The target was a DUF2203 family protein from Bacteria candidate phyla, or possibly one domain of it. Its site combined a largely hydrophobic helical face, bordered by polar and charged residues, with neighbouring strands and loops.

Target sequence: MERIRNKIFSVEEANHMIPYLTQAMGSLTTMAREIGALQREMKVLGAIESSGATSRNQDVRSLRENEARCARLLEEFRAALQEVASNGCVLRDLDLGLVDFYTMARDRVVCLCWRIGEPRVMHWHPTDEGFSGRRPLAELP

Starting minibinder, 67 residues in two helices: MISLEEVFEIAREILRKLISSLRKLRKSAKSEKDAEIAEIYEKEAEEKLEEFEEIIEEYRERQKGYR

The two are predicted to dock like this:
Amino acid sequence: MERIRNKIFSVEEANHMIPYLTQAMGSLTTMAREIGALQREMKVLGAIESSGATSRNQDVRSLRENEARCARLLEEFRAALQEVASNGCVLRDLDLGLVDFYTMARDRVVCLCWRIGEPRVMHWHPTDEGFSGRRPLAELP
Amino acid sequence: MISLEEVFEIAREILRKLISSLRKLRKSAKSEKDAEIAEIYEKEAEEKLEEFEEIIEEYRERQKGYR
Repeated sequence: MERIRNKIFSVEEANHMIPYLTQAMGSLTTMAREIGALQREMKVLGAIESSGATSRNQDVRSLRENEARCARLLEEFRAALQEVASNGCVLRDLDLGLVDFYTMARDRVVCLCWRIGEPRVMHWHPTDEGFSGRRPLAELP
Repeated sequence: MISLEEVFEIAREILRKLISSLRKLRKSAKSEKDAEIAEIYEKEAEEKLEEFEEIIEEYRERQKGYR
């Protein structure tokens, strides 16, 4: 019944999101690193358990504790990612820190393009292009 | 660093392992109370996996056409 539609931003609305996005992207990046580190730790523990080199009870307990810790971290990551999306922001690339905002240029939807560290939205691109094709905001039709 | 797609893969792997471990614990529990507790956590983990799968699908859909 109800249709989900992309939010259309003005440049001013997109710029107002930057303080929030700066914090959110930083938190997501930190959590992503922690999740990767935890996965590597769990692979080592799993290899030891499979070899039978250590006590069954201690290694199993440690693996379950790591699984529970990672599950909590994953839920935080998911919730943060969902929050970004629920604000209408389009996370493009976490490593490069890229976020798009849909905007209307004449009769076409295009993307305002922001990279973490930029003090305001200064670029745009067509919806079928990306960061390498972004153009100065002054050129927006 | 670690990409969003890598995090998604790690998330699925970890949650599926957690569900499997909780399911084994539920089935091998020595008391009905322990089995009920494990079942609660098992259902919670299954819900988290479903929610994560929805976010992954939504992300990938938005990436279609992006270059």

The binder's first helix lay along target I35, L74 and F77, while its second ran past target R78 toward R92. All structures and binding outcomes here were computed, and none came from an assay. Each step mutated the running best, initially the starting design.

## Step 1: L15Y, L18M, G65L

L15Y, L18M and G65L brought a predicted gain of affinity and were carried forward. In the first helix, Y15 traded leucine's contact with target L74 for a hydrogen bond to target E75, a plausible but unisolated benefit. M18 left target E67 and only grazed A71, while position 65 stayed peripheral.

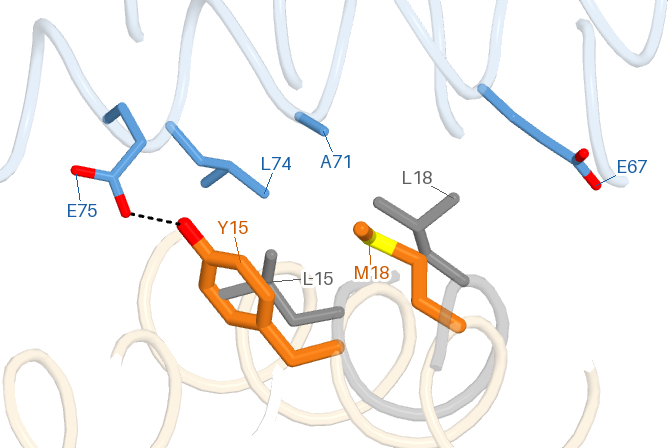
L15Y and L18M near target E67, A71, L74 and E75, with old side chains gray, new ones orange and target residues blue. Throughout, dashed lines are the polar contacts of just the one model drawn; the text counts only contacts that most of the models share.

## Step 2: I2M, F52V, L65Y

With I2M, F52V and L65Y, the design was a weaker predicted binder. F52, in the second helix, had rested against target L74 and R78; valine hardly reached L74, and the binder shifted. A new backbone hydrogen bond from M2 to target D95 apparently did not compensate, and Y65 remained marginal.

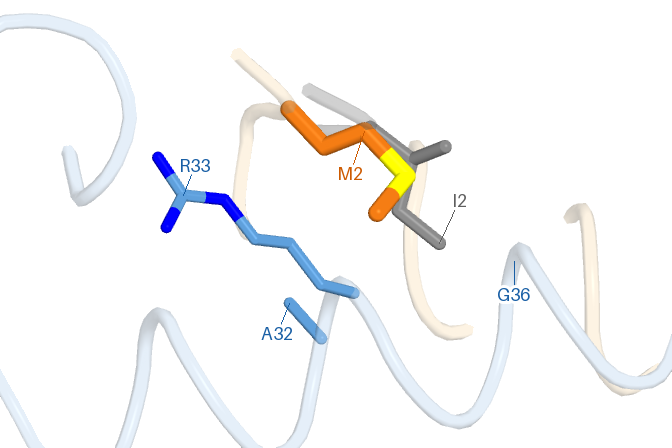
I2M beside target A32, R33 and G36.

## Step 3: Y59R, L65S, Y66K

The Y59R, L65S, Y66K variant performed worse than the running best in the prediction. Near the binder's tail, Y66 had covered target R92, H125 and G130. Lysine instead brought a positive charge close to R92, probably unfavorably. R59 still hydrogen-bonded to the target backbone, but binder R62 and Q63 lost their bonds to it.

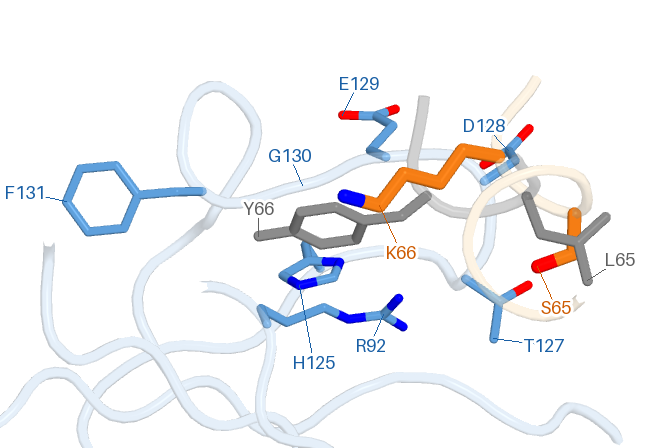
Y66K and L65S beside target R92, H125 and the T127–F131 loop.

## Step 4: I10W

The I10W variant was expected to associate about as readily as the running best. Tryptophan kept isoleucine's contacts with target I35 and Q39 and added G36. However, the binder moved and Y15 lost its bond to target E75, so gains and losses may have cancelled.

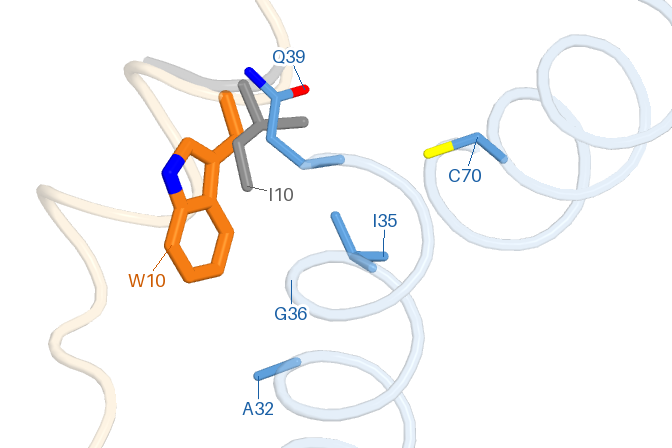
I10W among target A32, I35, G36, Q39 and C70.

## Step 5: Y59N, Y66F, R67K

The binder with Y59N, Y66F and R67K roughly matched the running best in predicted affinity. N59 lost tyrosine's hydrogen bond to the backbone of target R92, and K67 approached that arginine's like charge. F66 found a different hydrophobic patch at target I8, Y102 and V109, perhaps offsetting both.

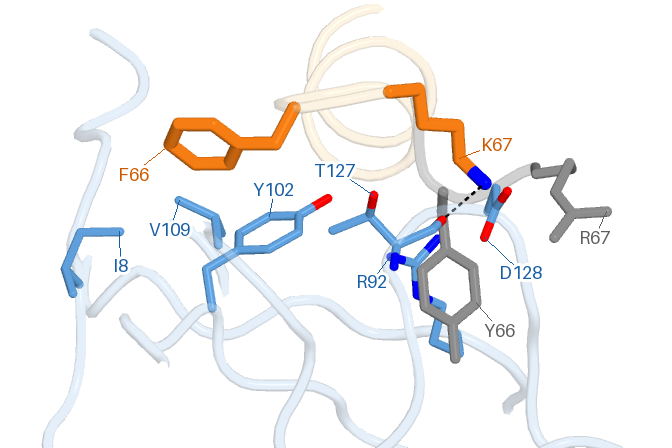
Y66F and R67K near target I8, R92, Y102 and V109, with the old binder laid onto the new pose.

## Step 6: F52L

Carrying F52L alone, the binder was impaired in predicted binding. Leucine lost target L74 and only brushed R78, and the binder repositioned. Valine had also fallen short here, suggesting that the broad aromatic ring was needed to span these two residues.

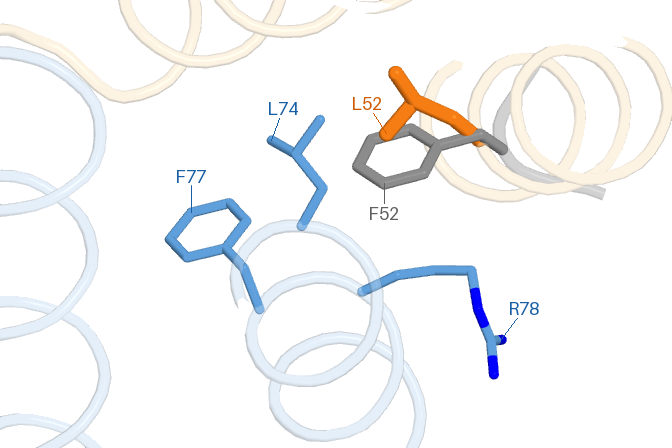
F52L facing target L74, F77 and R78.

## Step 7: K48M

For K48M, the prediction was essentially no change in affinity. Methionine lay against target E75 just as lysine had, implying that this second-helix position gained little from its positive charge.

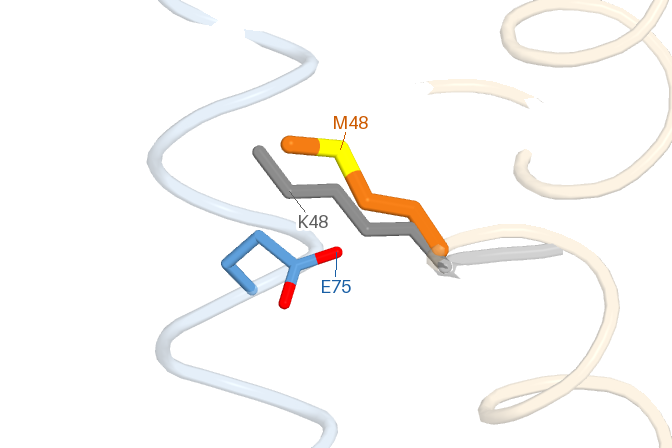
K48M beside target E75.

## Step 8: Y15K, K48R, L65P

Y15K, K48R and L65P made a weaker binder in the model. K15 touched target L74 without replacing tyrosine's hydrogen bond to E75, and R48 had no stable partner. The binder shifted, breaking its E51 salt bridge to target R78. Proline may also have disturbed the second helix's end.

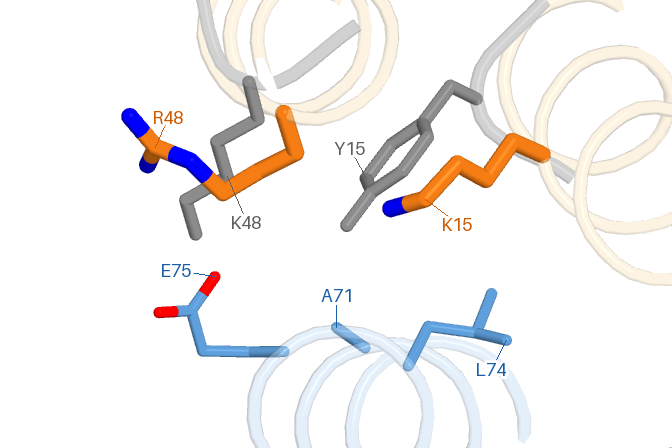
Y15K and K48R near target A71, L74 and E75.

## Step 9: L4W, K48S, R62E

The L4W, K48S, R62E variant was predicted to perform far worse than the running best. L4 had nestled among target F77, L81, L91 and L94; tryptophan lost F77 and reached toward D93, suggesting a poor fit. The other changes looked favorable: S48 hydrogen-bonded to target E75, while E62 formed a salt bridge with target R92 and a hydrogen bond with Y102.

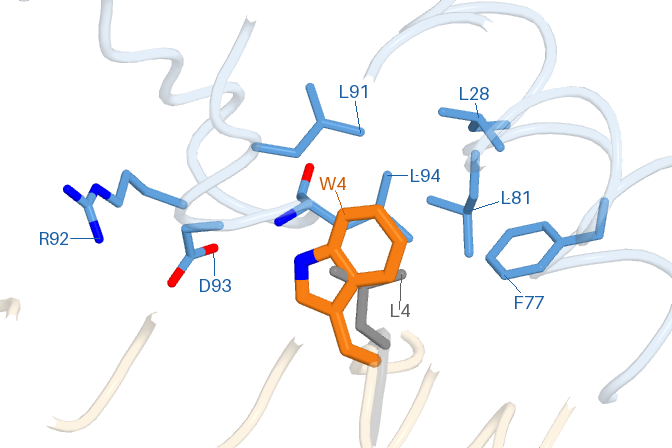
L4W among target F77, L81, L91, D93 and L94.

## Step 10: L4M, L22E, R62E

With L4M, L22E and R62E, the binder was expected to associate more readily, and all three were kept. Flexible methionine preserved leucine's hydrophobic contacts. E62 retained arginine's backbone bond to target R92 and added a salt bridge to R3, a hydrogen bond to Y102 and contact with V90. E22 had no lasting partner. The acid at 62 plausibly suited its basic surroundings, which would point to W4 as the previous step's liability, though neither was tested alone.

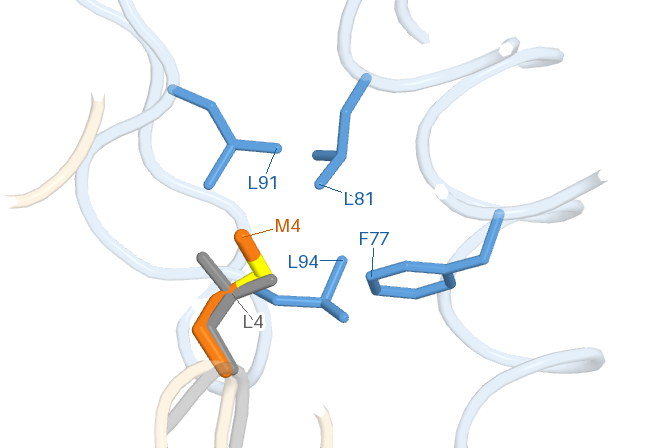
L4M among target F77, L81, L91 and L94.

## Step 11: I14V, E61M, Q63F

The binder with I14V, E61M and Q63F was predicted to underperform the running best. Shortening I14, in the first helix, removed contacts with target M42 and C70, leaving L74. F63 still touched target R92 but could not make glutamine's hydrogen bonds. Position 61 stayed off the interface.

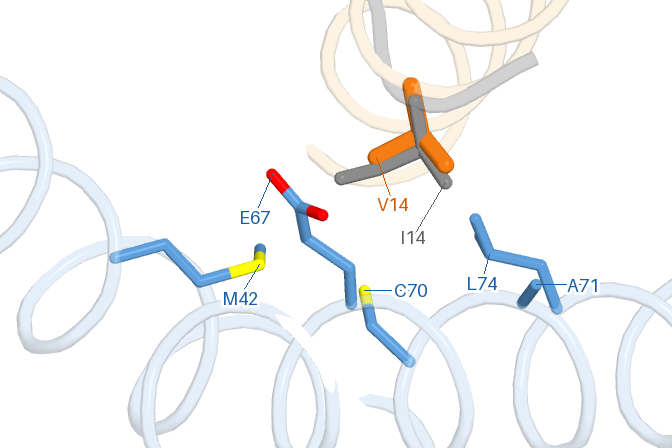
I14V near target M42, C70 and L74.

## Step 12: M1S

Carrying M1S, the binder was about unchanged in computed binding. Serine lost target T29 and scarcely met D95, so these contacts at the binder's tip seemed dispensable.

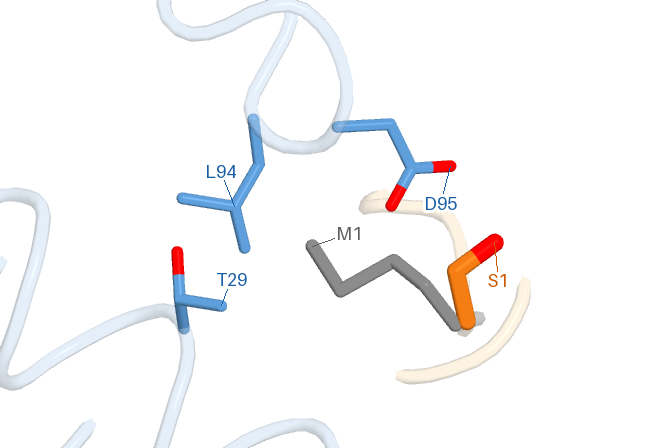
M1S near target T29, L94 and D95.

## Step 13: E58Y

E58Y produced no clear change in predicted affinity. This second-helix position exchanged a salt bridge with target R3 for nonpolar contact with I4 and A85, apparently an even trade.

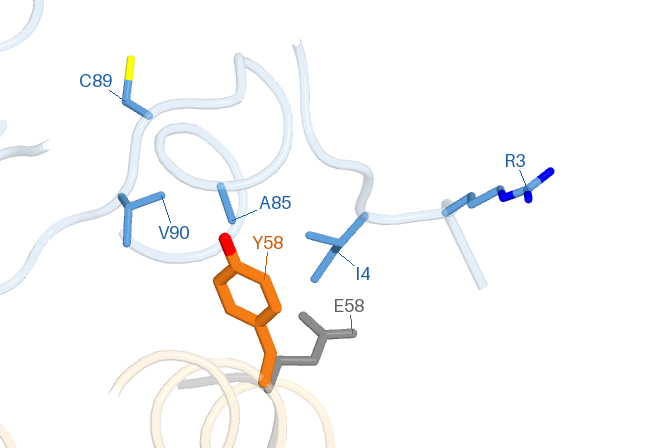
E58Y near target R3, I4 and A85.

## Step 14: E51W, Q63Y, Y66Q

With E51W, Q63Y and Y66Q, the design was a far weaker predicted binder. W51 leaned against target R78 without the salt bridge, and Y63 lost glutamine's bonds to target R92. Q66 kept R92 but surrendered target H125, G130 and F131. Binder Y59 also lost its hydrogen bond, so the second helix probably loosened at several points.

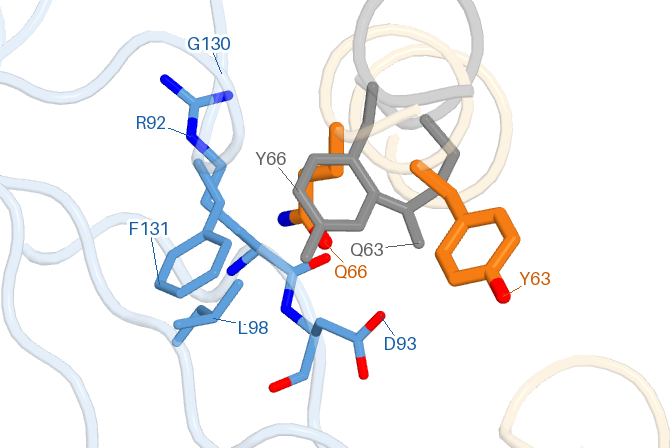
Y66Q and Q63Y near target R92, G130 and F131, with the old binder laid onto the new pose.

## Step 15: V7I, A11L, E13K

In the prediction, the V7I, A11L, E13K variant performed far worse than the running best. K13 lost glutamate's hydrogen bond to target Q39. I7 still met target A32 and F77, and L11 still met L74, but binder F52 lost L74 and the E51 salt bridge broke. Extra bulk on the first helix may have pushed the second away.

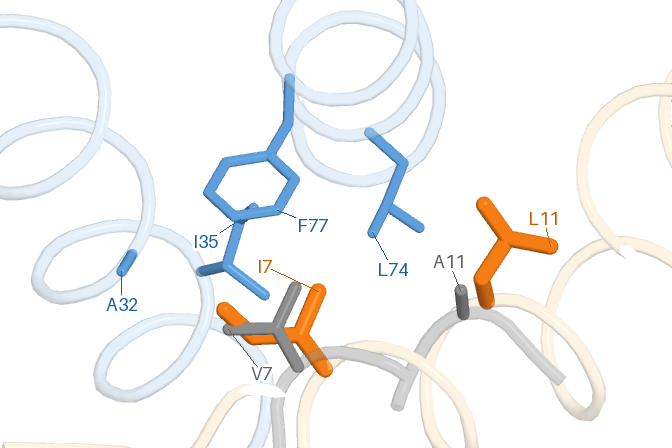
V7I and A11L against target A32, I35, L74 and F77.

## Step 16: F8M, E13Q, E51I

The F8M, E13Q, E51I variant was expected to associate less readily. M8 lost phenylalanine's faint contact with target L81, Q13 no longer hydrogen-bonded to target Q39, and I51 touched target R78 without pairing with its charge. Any of these losses could have contributed.

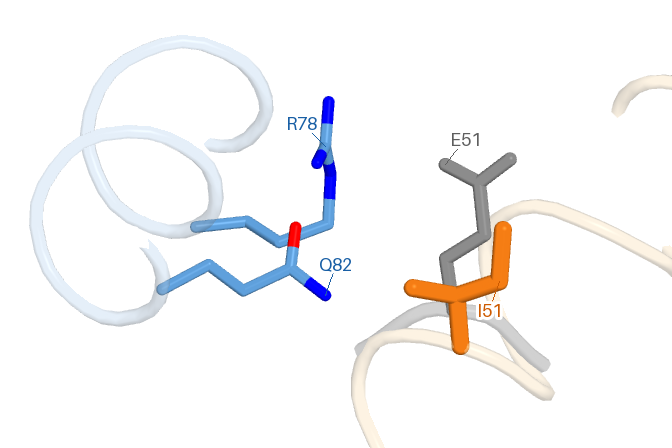
E51I beside target R78 and Q82.

## Step 17: I10W, E51A, Q63W

The binder with I10W, E51A and Q63W was predicted to roughly match the running best. A51 gave up the salt bridge to target R78, and W63 the hydrogen bonds to target R92. W10 again added target G36, while binder I14 gained target L38 and Q39. Those polar bonds were therefore either modest contributors or replaceable.

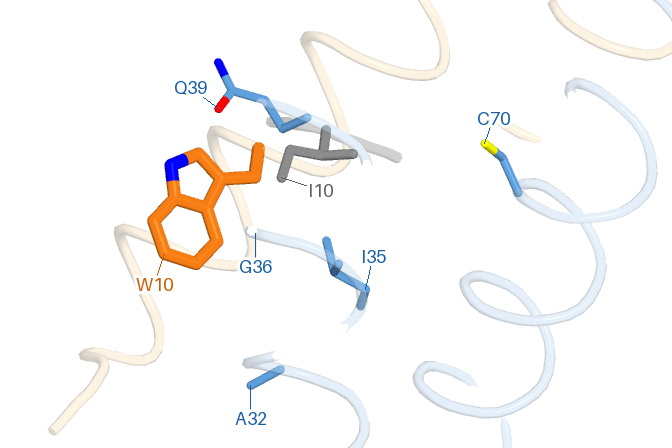
I10W near target A32, I35, G36 and Q39.

## Step 18: I10N

Carrying I10N, the binder was improved in predicted binding, and the mutation was kept. Asparagine retained target Q39 but released I35, which binder I14 picked up along with L38. A small polar residue may have suited this edge and let I14 settle in. The contacts did not fully explain the gain, since others were lost, including binder K17's salt bridge to target E67.

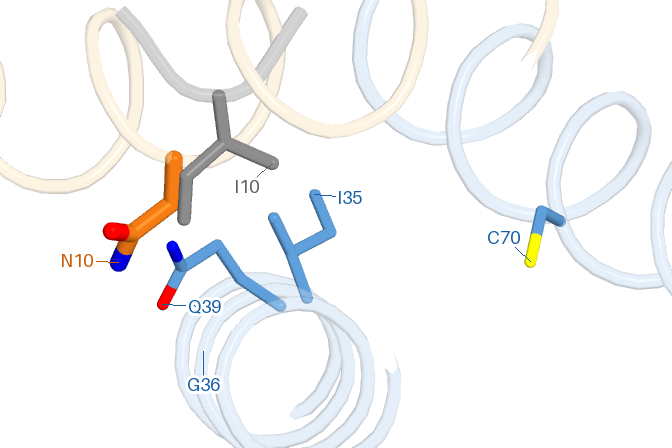
I10N near target I35, G36, Q39 and C70.

## What the target favored

The overall best design combined L4M, I10N, L15Y, L18M, L22E, R62E and G65L. It was predicted to bind far better than the start, with a confidently modelled interface.

Final sequence: MISMEEVFENAREIYRKMISSERKLRKSAKSEKDAEIAEIYEKEAEEKLEEFEEIIEEYREEQKLYR

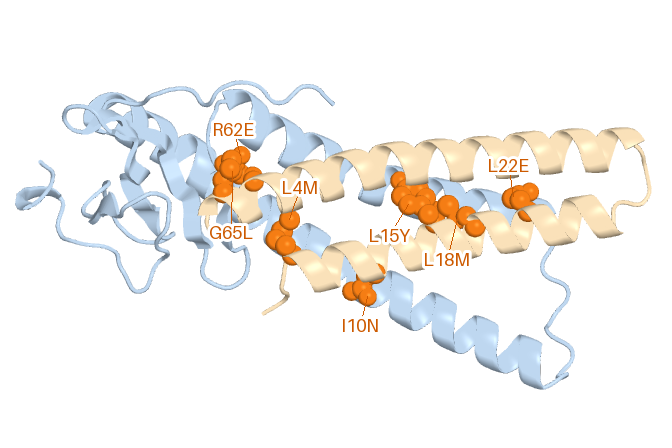
The final complex, with the target pale blue, the binder pale orange and side chains differing from the start as orange spheres.

The predictions favored a closely fitted hydrophobic core. On the binder, that meant methionine or leucine at 4 for the pocket around target L91, isoleucine at 14 to reach target M42, C70 and L74, and phenylalanine at 52 against target R78 and its hydrophobic neighbours. Small residues at 7 and 11 appeared safest.

Around that core, they favored asparagine at binder position 10 and glutamate at 13 beside target Q39, glutamate at 62 for target R3 and Y102, and an aromatic ring at 66. Binder Y59 and Q63 hydrogen-bonded to the target's strand, though both could be replaced in some combinations. Positions 1, 48 and 58 tolerated the single changes tried.

The clearest thing to avoid was shrinking binder F52. On the weaker evidence of combined mutations, the predictions also disfavored tryptophan at 4, added bulk at 7 and 11, a shorter side chain at 14, and lysine or glutamine at 66.